# Designing a nanobody against a PqqD family protein

The target is a bacterial PqqD family protein: MNASTGQLDIKFEKNPSVVTRKVAGETILVPITKSIGNEPCLYTLDDTATFLWERLDGQRTGRDLVNELALSYEVGQEQAVTDVQAFLEQLKSVELVRSL

The starting nanobody, numbered sequentially along its chain: QVQLQESGGGLVQAGGSLRLSCAASGHINLIKNVGWFRQAPGKEREFVGAIRWSDSGTSYADSVKDRFTISRDNAKNTVYLEMNNLKPEDTAVYYCAAELDLSLVKPIGGPVIYWGQGTQVTVSS

Co-folded model of the target and the binder:
């Protein structure tokens, strides 16, 4: 069972221990504390993921992210929900965001 | 986070059978593969077998092929390792591990893997 369906009404913020870097046109997330396994892990985001990441500000809910993605990328509401839910679940699974 | 809890270990006589369980919780929708590993004292951890989450395809180390079977109960989010015809050399701490499918938050340097705490299997002669 996906635990994140109710997440669209929750606000999210970037984990303060995660640093964002732009390297060669890519967005790289750098956790400065180890929270996953035994080794540091860096993450890269594509353009759509970067768009969403930049809007994780502690004020926007998952639904706000859905609406903004759907508008900016001219995708259907259902696809935007799917994309945002998947992204938020992946970020939470590796502790890159906090829910409020 | 995916949390994994092994159970079902214990003491068994050679030729006997045991079934280990690996219960998964947390972000289970992100699991790509679950593997079983074992580590005997003084030895390196070795692969035993794995099951792919999408289609339940399995693979096994040669040393356990035909004796061990991996299966999954989707309703319980649990992976099993059925061990038959056990031998003293199967004595080890058995671990399950989950590999995550992180297609949107792509890890650099390899997959993200979560490990269970292990369960002891002891096979007496």
């Amino acid at each position: 069972m996906n635990a994140s369906t109710g997440q669209l009404d929750i606000k999210f913020e970037k984990n303060p221990s995660v640093v964002t870097r732009k390297v060669a046109g890519e967005t790289i997330l750098v956790p400065i504390t180890k929270s996953i396994g035994n080794e540091p892990c860096l993450y890269t985001l594509d353009d759509t993921a970067t768009f969403l990441w930049e809007r994780l500000d502690g004020q926007r809910t998952g639904r706000d992210l859905v609406n903004e993605l759907a508008l900016s990328y001219e995708v259907g509401q259902e696809q935007a929900v799917t994309d945002v839910q998947a992204f938020l679940e992946q970020l939470k699974s590796v502790e890159l965001v906090r829910s409020l | 986070q995916v949390q994994l809890q092994e159970s079902g270990g214990g003491l068994v006589q050679a030729g006997g059978s045991l079934r280990l369980s690996c219960a998964a919780s947390g972000h289970i929708n992100l699991i790509k593969n679950v593997g079983w590993f074992r580590q005997a004292p003084g030895k390196e951890r070795e692969f035993v077998g794995a099951i792919r989450w999408s289609d339940s395809g399995t693979s096994y180390a040669d040393s356990v092929k035909d004796r061990f079977t991996i299966s999954r109960d989707n309703a319980k989010n649990t992976v099993y390792l059925e061990m038959n015809n056990l031998k003293p050399e199967d004595t080890a701490v058995y671990y399950c591990a989950a590999e995550l499918d992180l297609s949107l938050v792509k890890p650099i340097g390899g997959p993200v893997i979560y490990w269970g705490q292990g369960t002891q299997v002891t096979v007496s002669s």

All structures and binding outcomes here are computed predictions, and none has been measured.

## CDR3 and the target's helices

Binder residues S103 and L104 hydrogen-bond through their backbones to the target's Q90, and L104 rests against target A86, F87 and Q90. What does S103T/L104W do to affinity? It raises predicted affinity, and this variant becomes the current lead.

T103 adds a hydrogen bond to Q90, while W104 keeps leucine's partners and also reaches target T48, A49 and D83. Binder V105 loses contact with F87. The broad indole plausibly covers more helical surface, though neither mutation is tested alone.

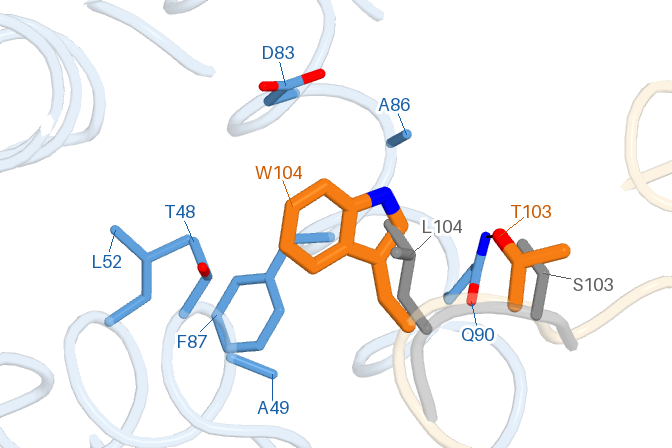
S103T/L104W near target T48, F87 and Q90, with old side chains gray, new ones orange and target residues blue. Dashes in these pictures mark polar contacts in a single prediction; the description keeps to bonds found in a majority of the models.

## The end of CDR3

Binder V112 leans on target V94. Does V112P bring stronger binding than the current lead's? No, predicted binding weakens, so valine stays. Proline finds no lasting partner, and binder Y114 loses its hydrogen bond to target S93. Proline's constrained backbone may suit this version of the loop poorly.

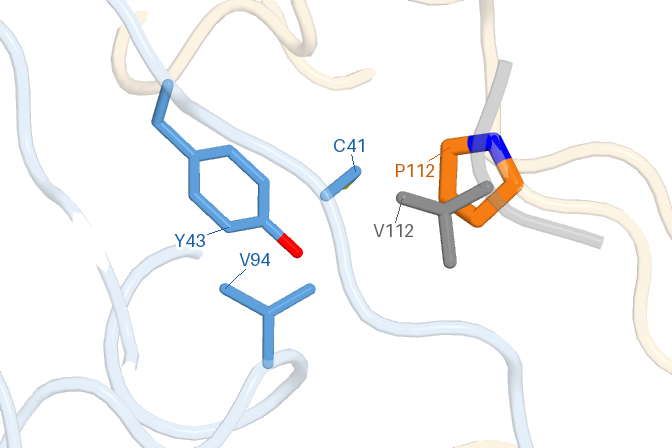
V112P near target C41, Y43 and V94.

Binder Y114 touches target N38 and bonds to the backbone of S93. Imagine changing only this residue, with Y114F: how would affinity compare? It is predicted to be higher, and the mutation is carried forward.

Lacking the hydroxyl, F114 only grazes N38 and S93, while binder Q1 gains contact with target E95. The hydrogen bond seems dispensable, but these contacts do not clearly explain the gain.

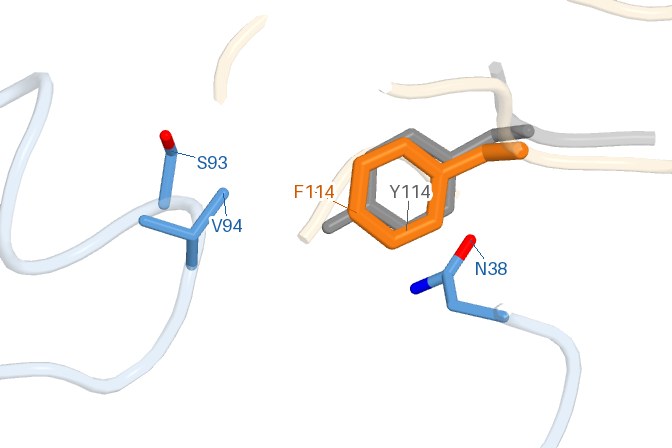
Y114F near target N38, S93 and V94.

## The target's strand and the neighboring hydrophobic patch

Binder K106 and I108 pair backbone to backbone with target T44 and L42, respectively. I108 also nestles against target I28, L42, Y43 and T44, while binder G110 brushes target C41. Is K106S/I108L/G110R likely to reinforce the interaction? No, it is predicted to undermine it, and the variant is dropped.

The pairing survives and R110 forms a salt bridge with target E39, but L108 loses I28 and Y43, and binder V105 loses its backbone bond to Q90. Isoleucine's branching may fit the strand better, although any of these mutations could be responsible.

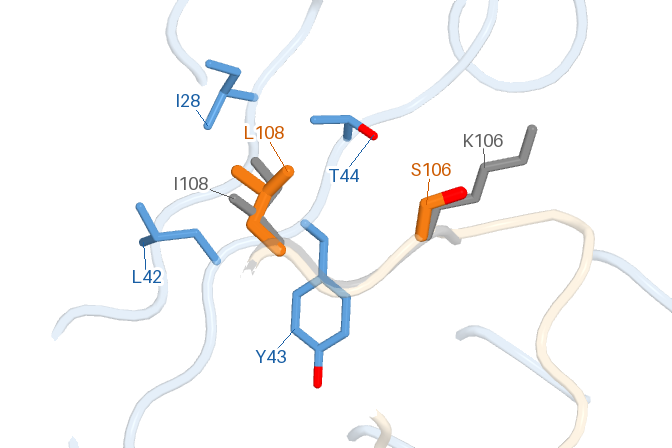
K106S/I108L near target I28, L42, Y43 and T44.

Besides bonding to Q90, binder V105 sits against target Y43, L45 and L91. S56, in CDR2, has no stable partner. If the binder carried S56D/V105M, would binding get stronger? No, modelled binding stays about the same, and the current lead stands.

D56 remains unengaged. M105 touches Y43, Q90 and L91 but gives up L45 and the backbone bond. Binder W104 gains target L52, while binder I108 loses I28 and Y43. Gains and losses may cancel.

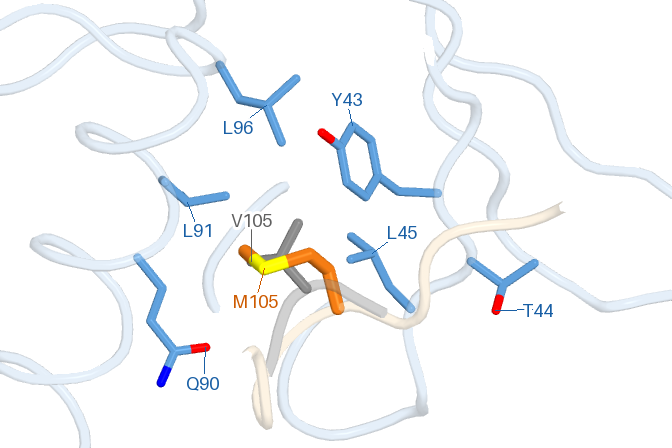
V105M near target Y43, L45, Q90 and L91.

Binder D101 only skims target Q90. What does D101E/V105M, which replaces that same valine, do to affinity? Predicted affinity holds steady, and neither mutation is kept. E101 makes no lasting contact and methionine repeats its trade, suggesting that position 101 contributes little directly.

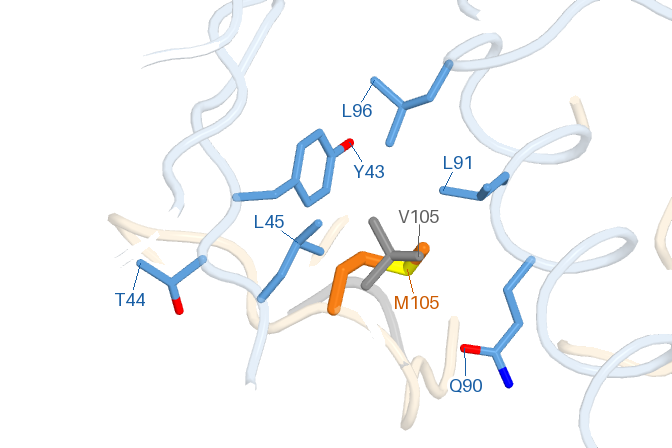
V105M, from D101E/V105M, near target Y43, L45 and L91.

## The surface around target V94

With F114 in place, binder V112 touches both Y43 and V94 on the target. Does V112P bring stronger binding now? No, computed binding weakens again, and valine is retained. Proline makes only glancing contact with both, so lost hydrophobic packing is a plausible cost.

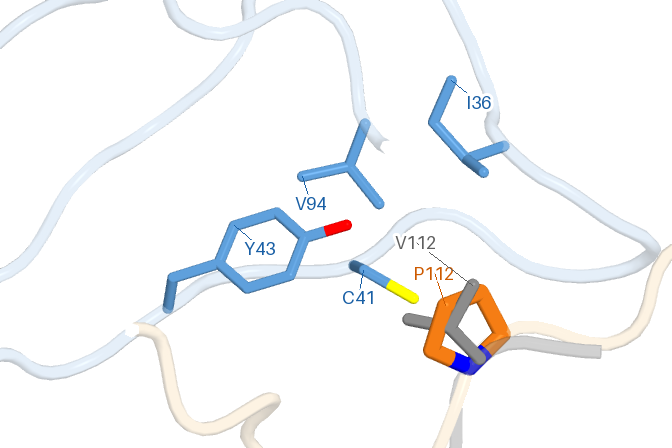
V112P near target I36, C41, Y43 and V94.

## The helical face, CDR1 and CDR2

Binder L30, in CDR1, lies against target E89 and Q90, while W104 spans target T48, A49, D83, A86, F87 and Q90. How would a version differing only by L30F/W104R compare? Its predicted affinity is lower, and it is set aside.

F30 keeps the same partners. R104 makes a salt bridge with target D46, hydrogen-bonds to T48 and holds on to Q90, but loses tryptophan's wider packing. Binder V105 regains F87. The polar bonds probably fail to replace the aromatic surface, though L30F may share the blame.

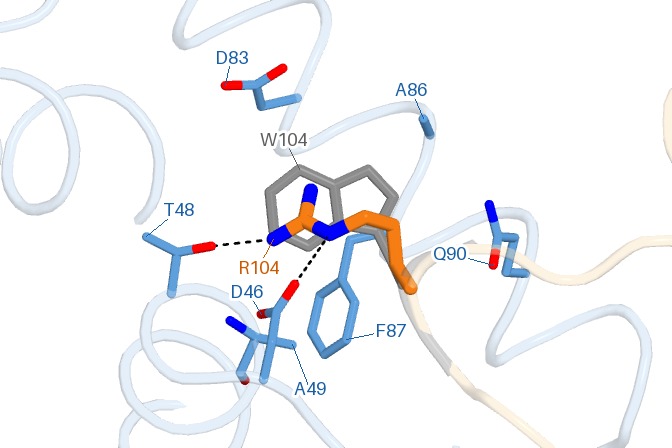
W104R near target D46, T48, F87 and Q90.

Binder R52, in CDR2, has no regular target contact, whereas V105 occupies the hydrophobic patch. Is R52N/V105M likely to reinforce the interaction? No, it is predicted to leave it as is, and the current lead stays. N52 is equally unengaged, and methionine makes its familiar, apparently even exchange.

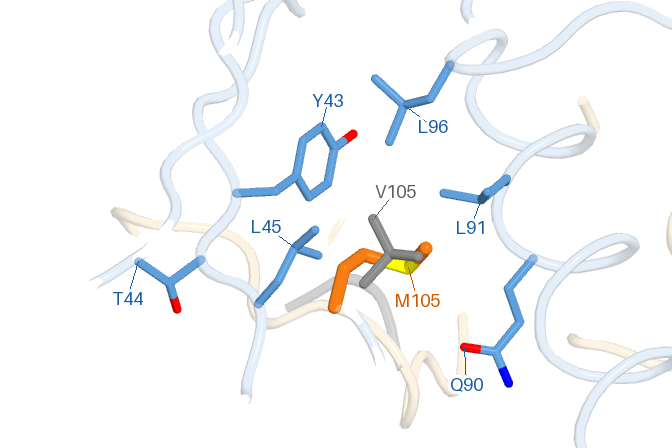
V105M, from R52N/V105M, near target Y43, Q90 and L91.

If the binder carried V105M alone, replacing the valine against target Y43, L45 and L91, would binding get stronger? No, it is expected to stay about the same, so valine remains. The same shifts appear at binder positions 104, 105 and 108, which ties them to methionine. The patch seems to accept a longer nonpolar side chain without rewarding it.

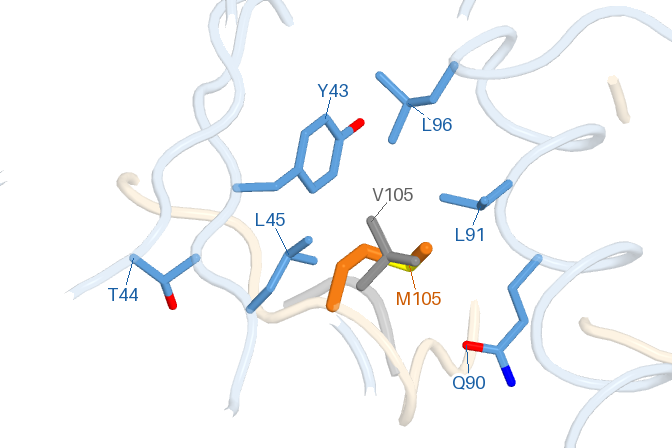
V105M near target Y43, L45, L91 and L96.

What does S56D alone do to affinity, given that this binder serine has no stable partner? Nothing meaningful in the prediction, and it is not kept. Aspartate also finds no partner, presumably lying too far away for its charge to matter.

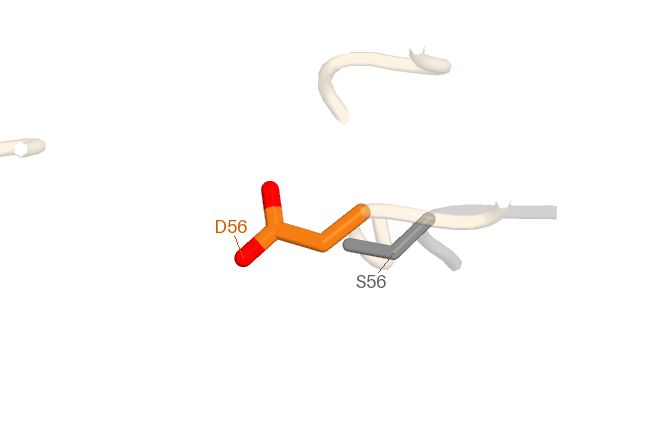
S56D, with no target residue close enough to draw.

## CDR3 beside target C41

Binder G110 brushes target C41, V112 rests on target Y43 and V94, and I113 skims target G37 and N38. Does G110P/V112P/I113L bring stronger binding? Yes, stronger binding is predicted, and this variant becomes the current lead.

P110 still just brushes C41, P112 settles against it, and L113 has no steady partner. Binder Q1 loses its backbone bond to target S93. Since V112P was unfavorable without these companions, its effect appears to depend on its neighbors. Perhaps the prolines together stiffen the loop in a suitable shape, though I113L may also contribute.

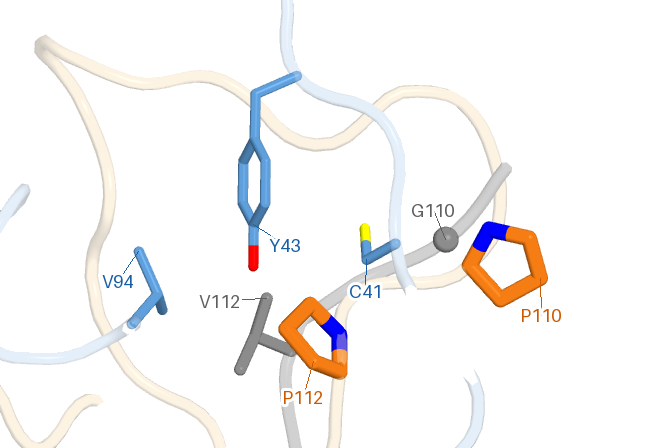
G110P/V112P near target C41, Y43 and V94.

## The hydrophobic patch and its rim

Binder L30 touches target E89 and Q90, L100 grazes target S93, and V105 lies against target Y43, L45 and L91. Imagine the current lead with L30R/L100F/V105E: how would affinity compare? It is predicted to be far lower, and the variant is discarded.

The binder cannot be placed reliably, so its contacts are unknown. Burying glutamate's charge among nonpolar residues is a likely cause, but the other mutations cannot be excluded.

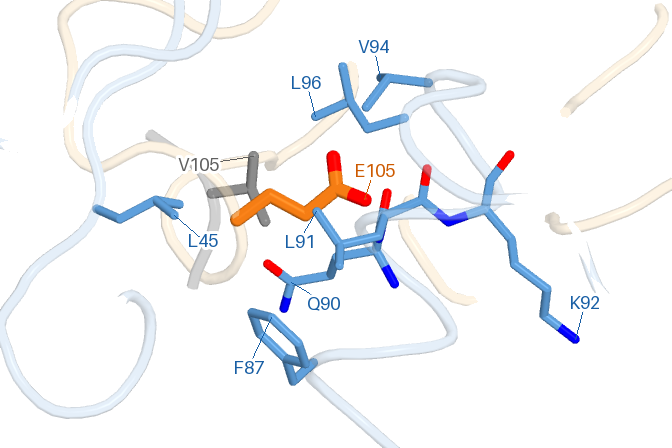
V105E laid onto the earlier design's pose, near target L45, F87, L91 and L96.

If the proline-bearing lead carried V105M in that same patch, would binding get stronger? No, predicted binding again stays about the same, and valine is kept. M105 touches target Y43, Q90 and L91, losing L45 and the backbone bond. Binder W104 gains target L52 and binder F114 gains target N38, apparently with no net benefit.

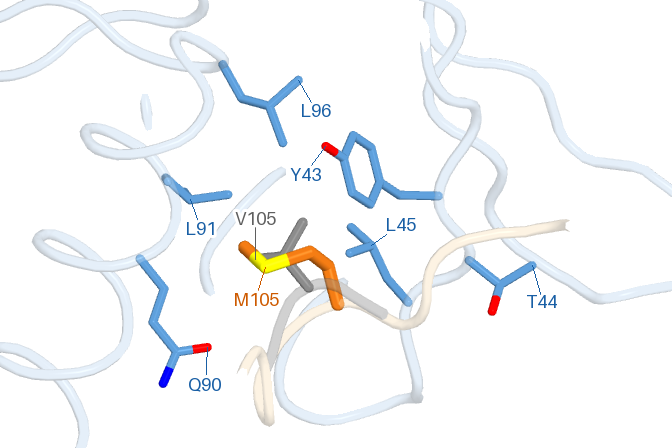
V105M near target Y43, T44, L45 and L91.

## The edges of the interface

Binder N33, in CDR1, makes no lasting target contact. Is N33S likely to reinforce the interaction? No, modelled binding is essentially unchanged, and asparagine stays. Serine is just as unengaged, which probably explains the indifference.

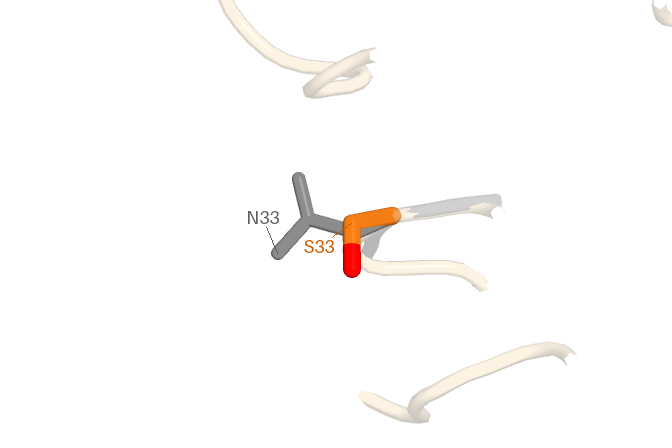
N33S, with no target residue near enough to show.

Binder P112 rests against target C41, while L113 has no stable partner. What does P112A/L113V do to affinity? It lowers predicted affinity, so the current lead holds. A112 loses C41 and V113 only grazes target N38, although binder Q1 recovers its bond to target S93. Losing proline's contact or rigidity could explain this, but so could the change at 113.

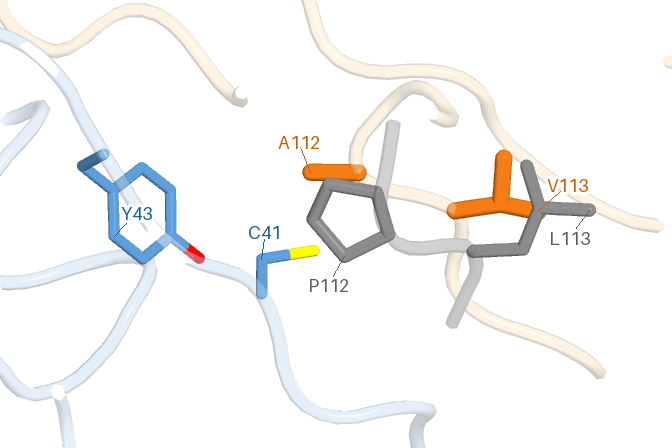
P112A/L113V near target C41 and Y43.

## The whole interface

The best design carries S103T/L104W/G110P/V112P/I113L/Y114F. It is predicted to bind far better than the starting nanobody, with a confidently modelled interface.

Its sequence is: QVQLQESGGGLVQAGGSLRLSCAASGHINLIKNVGWFRQAPGKEREFVGAIRWSDSGTSYADSVKDRFTISRDNAKNTVYLEMNNLKPEDTAVYYCAAELDLTWVKPIGPPPLFWGQGTQVTVSS

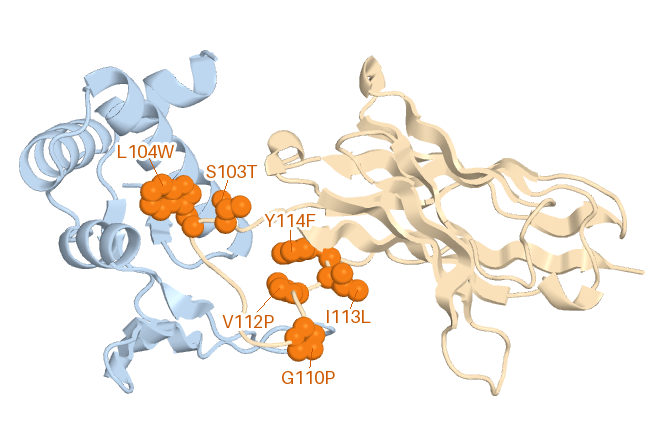
The final complex, with the target pale blue, the binder pale orange and side chains that differ from the start as orange spheres.

What does this target want from a binder? The predictions favor an interface carried by CDR3. Threonine at 103 and a broad aromatic at 104 together engage target Q90 and the helices. Position 105 suits a nonpolar side chain, either valine or methionine. The backbones of 106 and 108 pair with target T44 and L42, and isoleucine at 108 adds packing. Further along, the predictions favor prolines at 110 and 112 together with leucine at 113, and phenylalanine at 114. Binder Q1, H27 and L30 line the rim, while the mutations tried at 33, 52, 56 and 101 offer no apparent gain.

The predictions disfavor introducing proline at 112 alone, and also the combinations that put a charge at 104 or 105, leucine at 108, or alanine at 112. In these models, variants that gain a salt bridge while losing packing come out behind.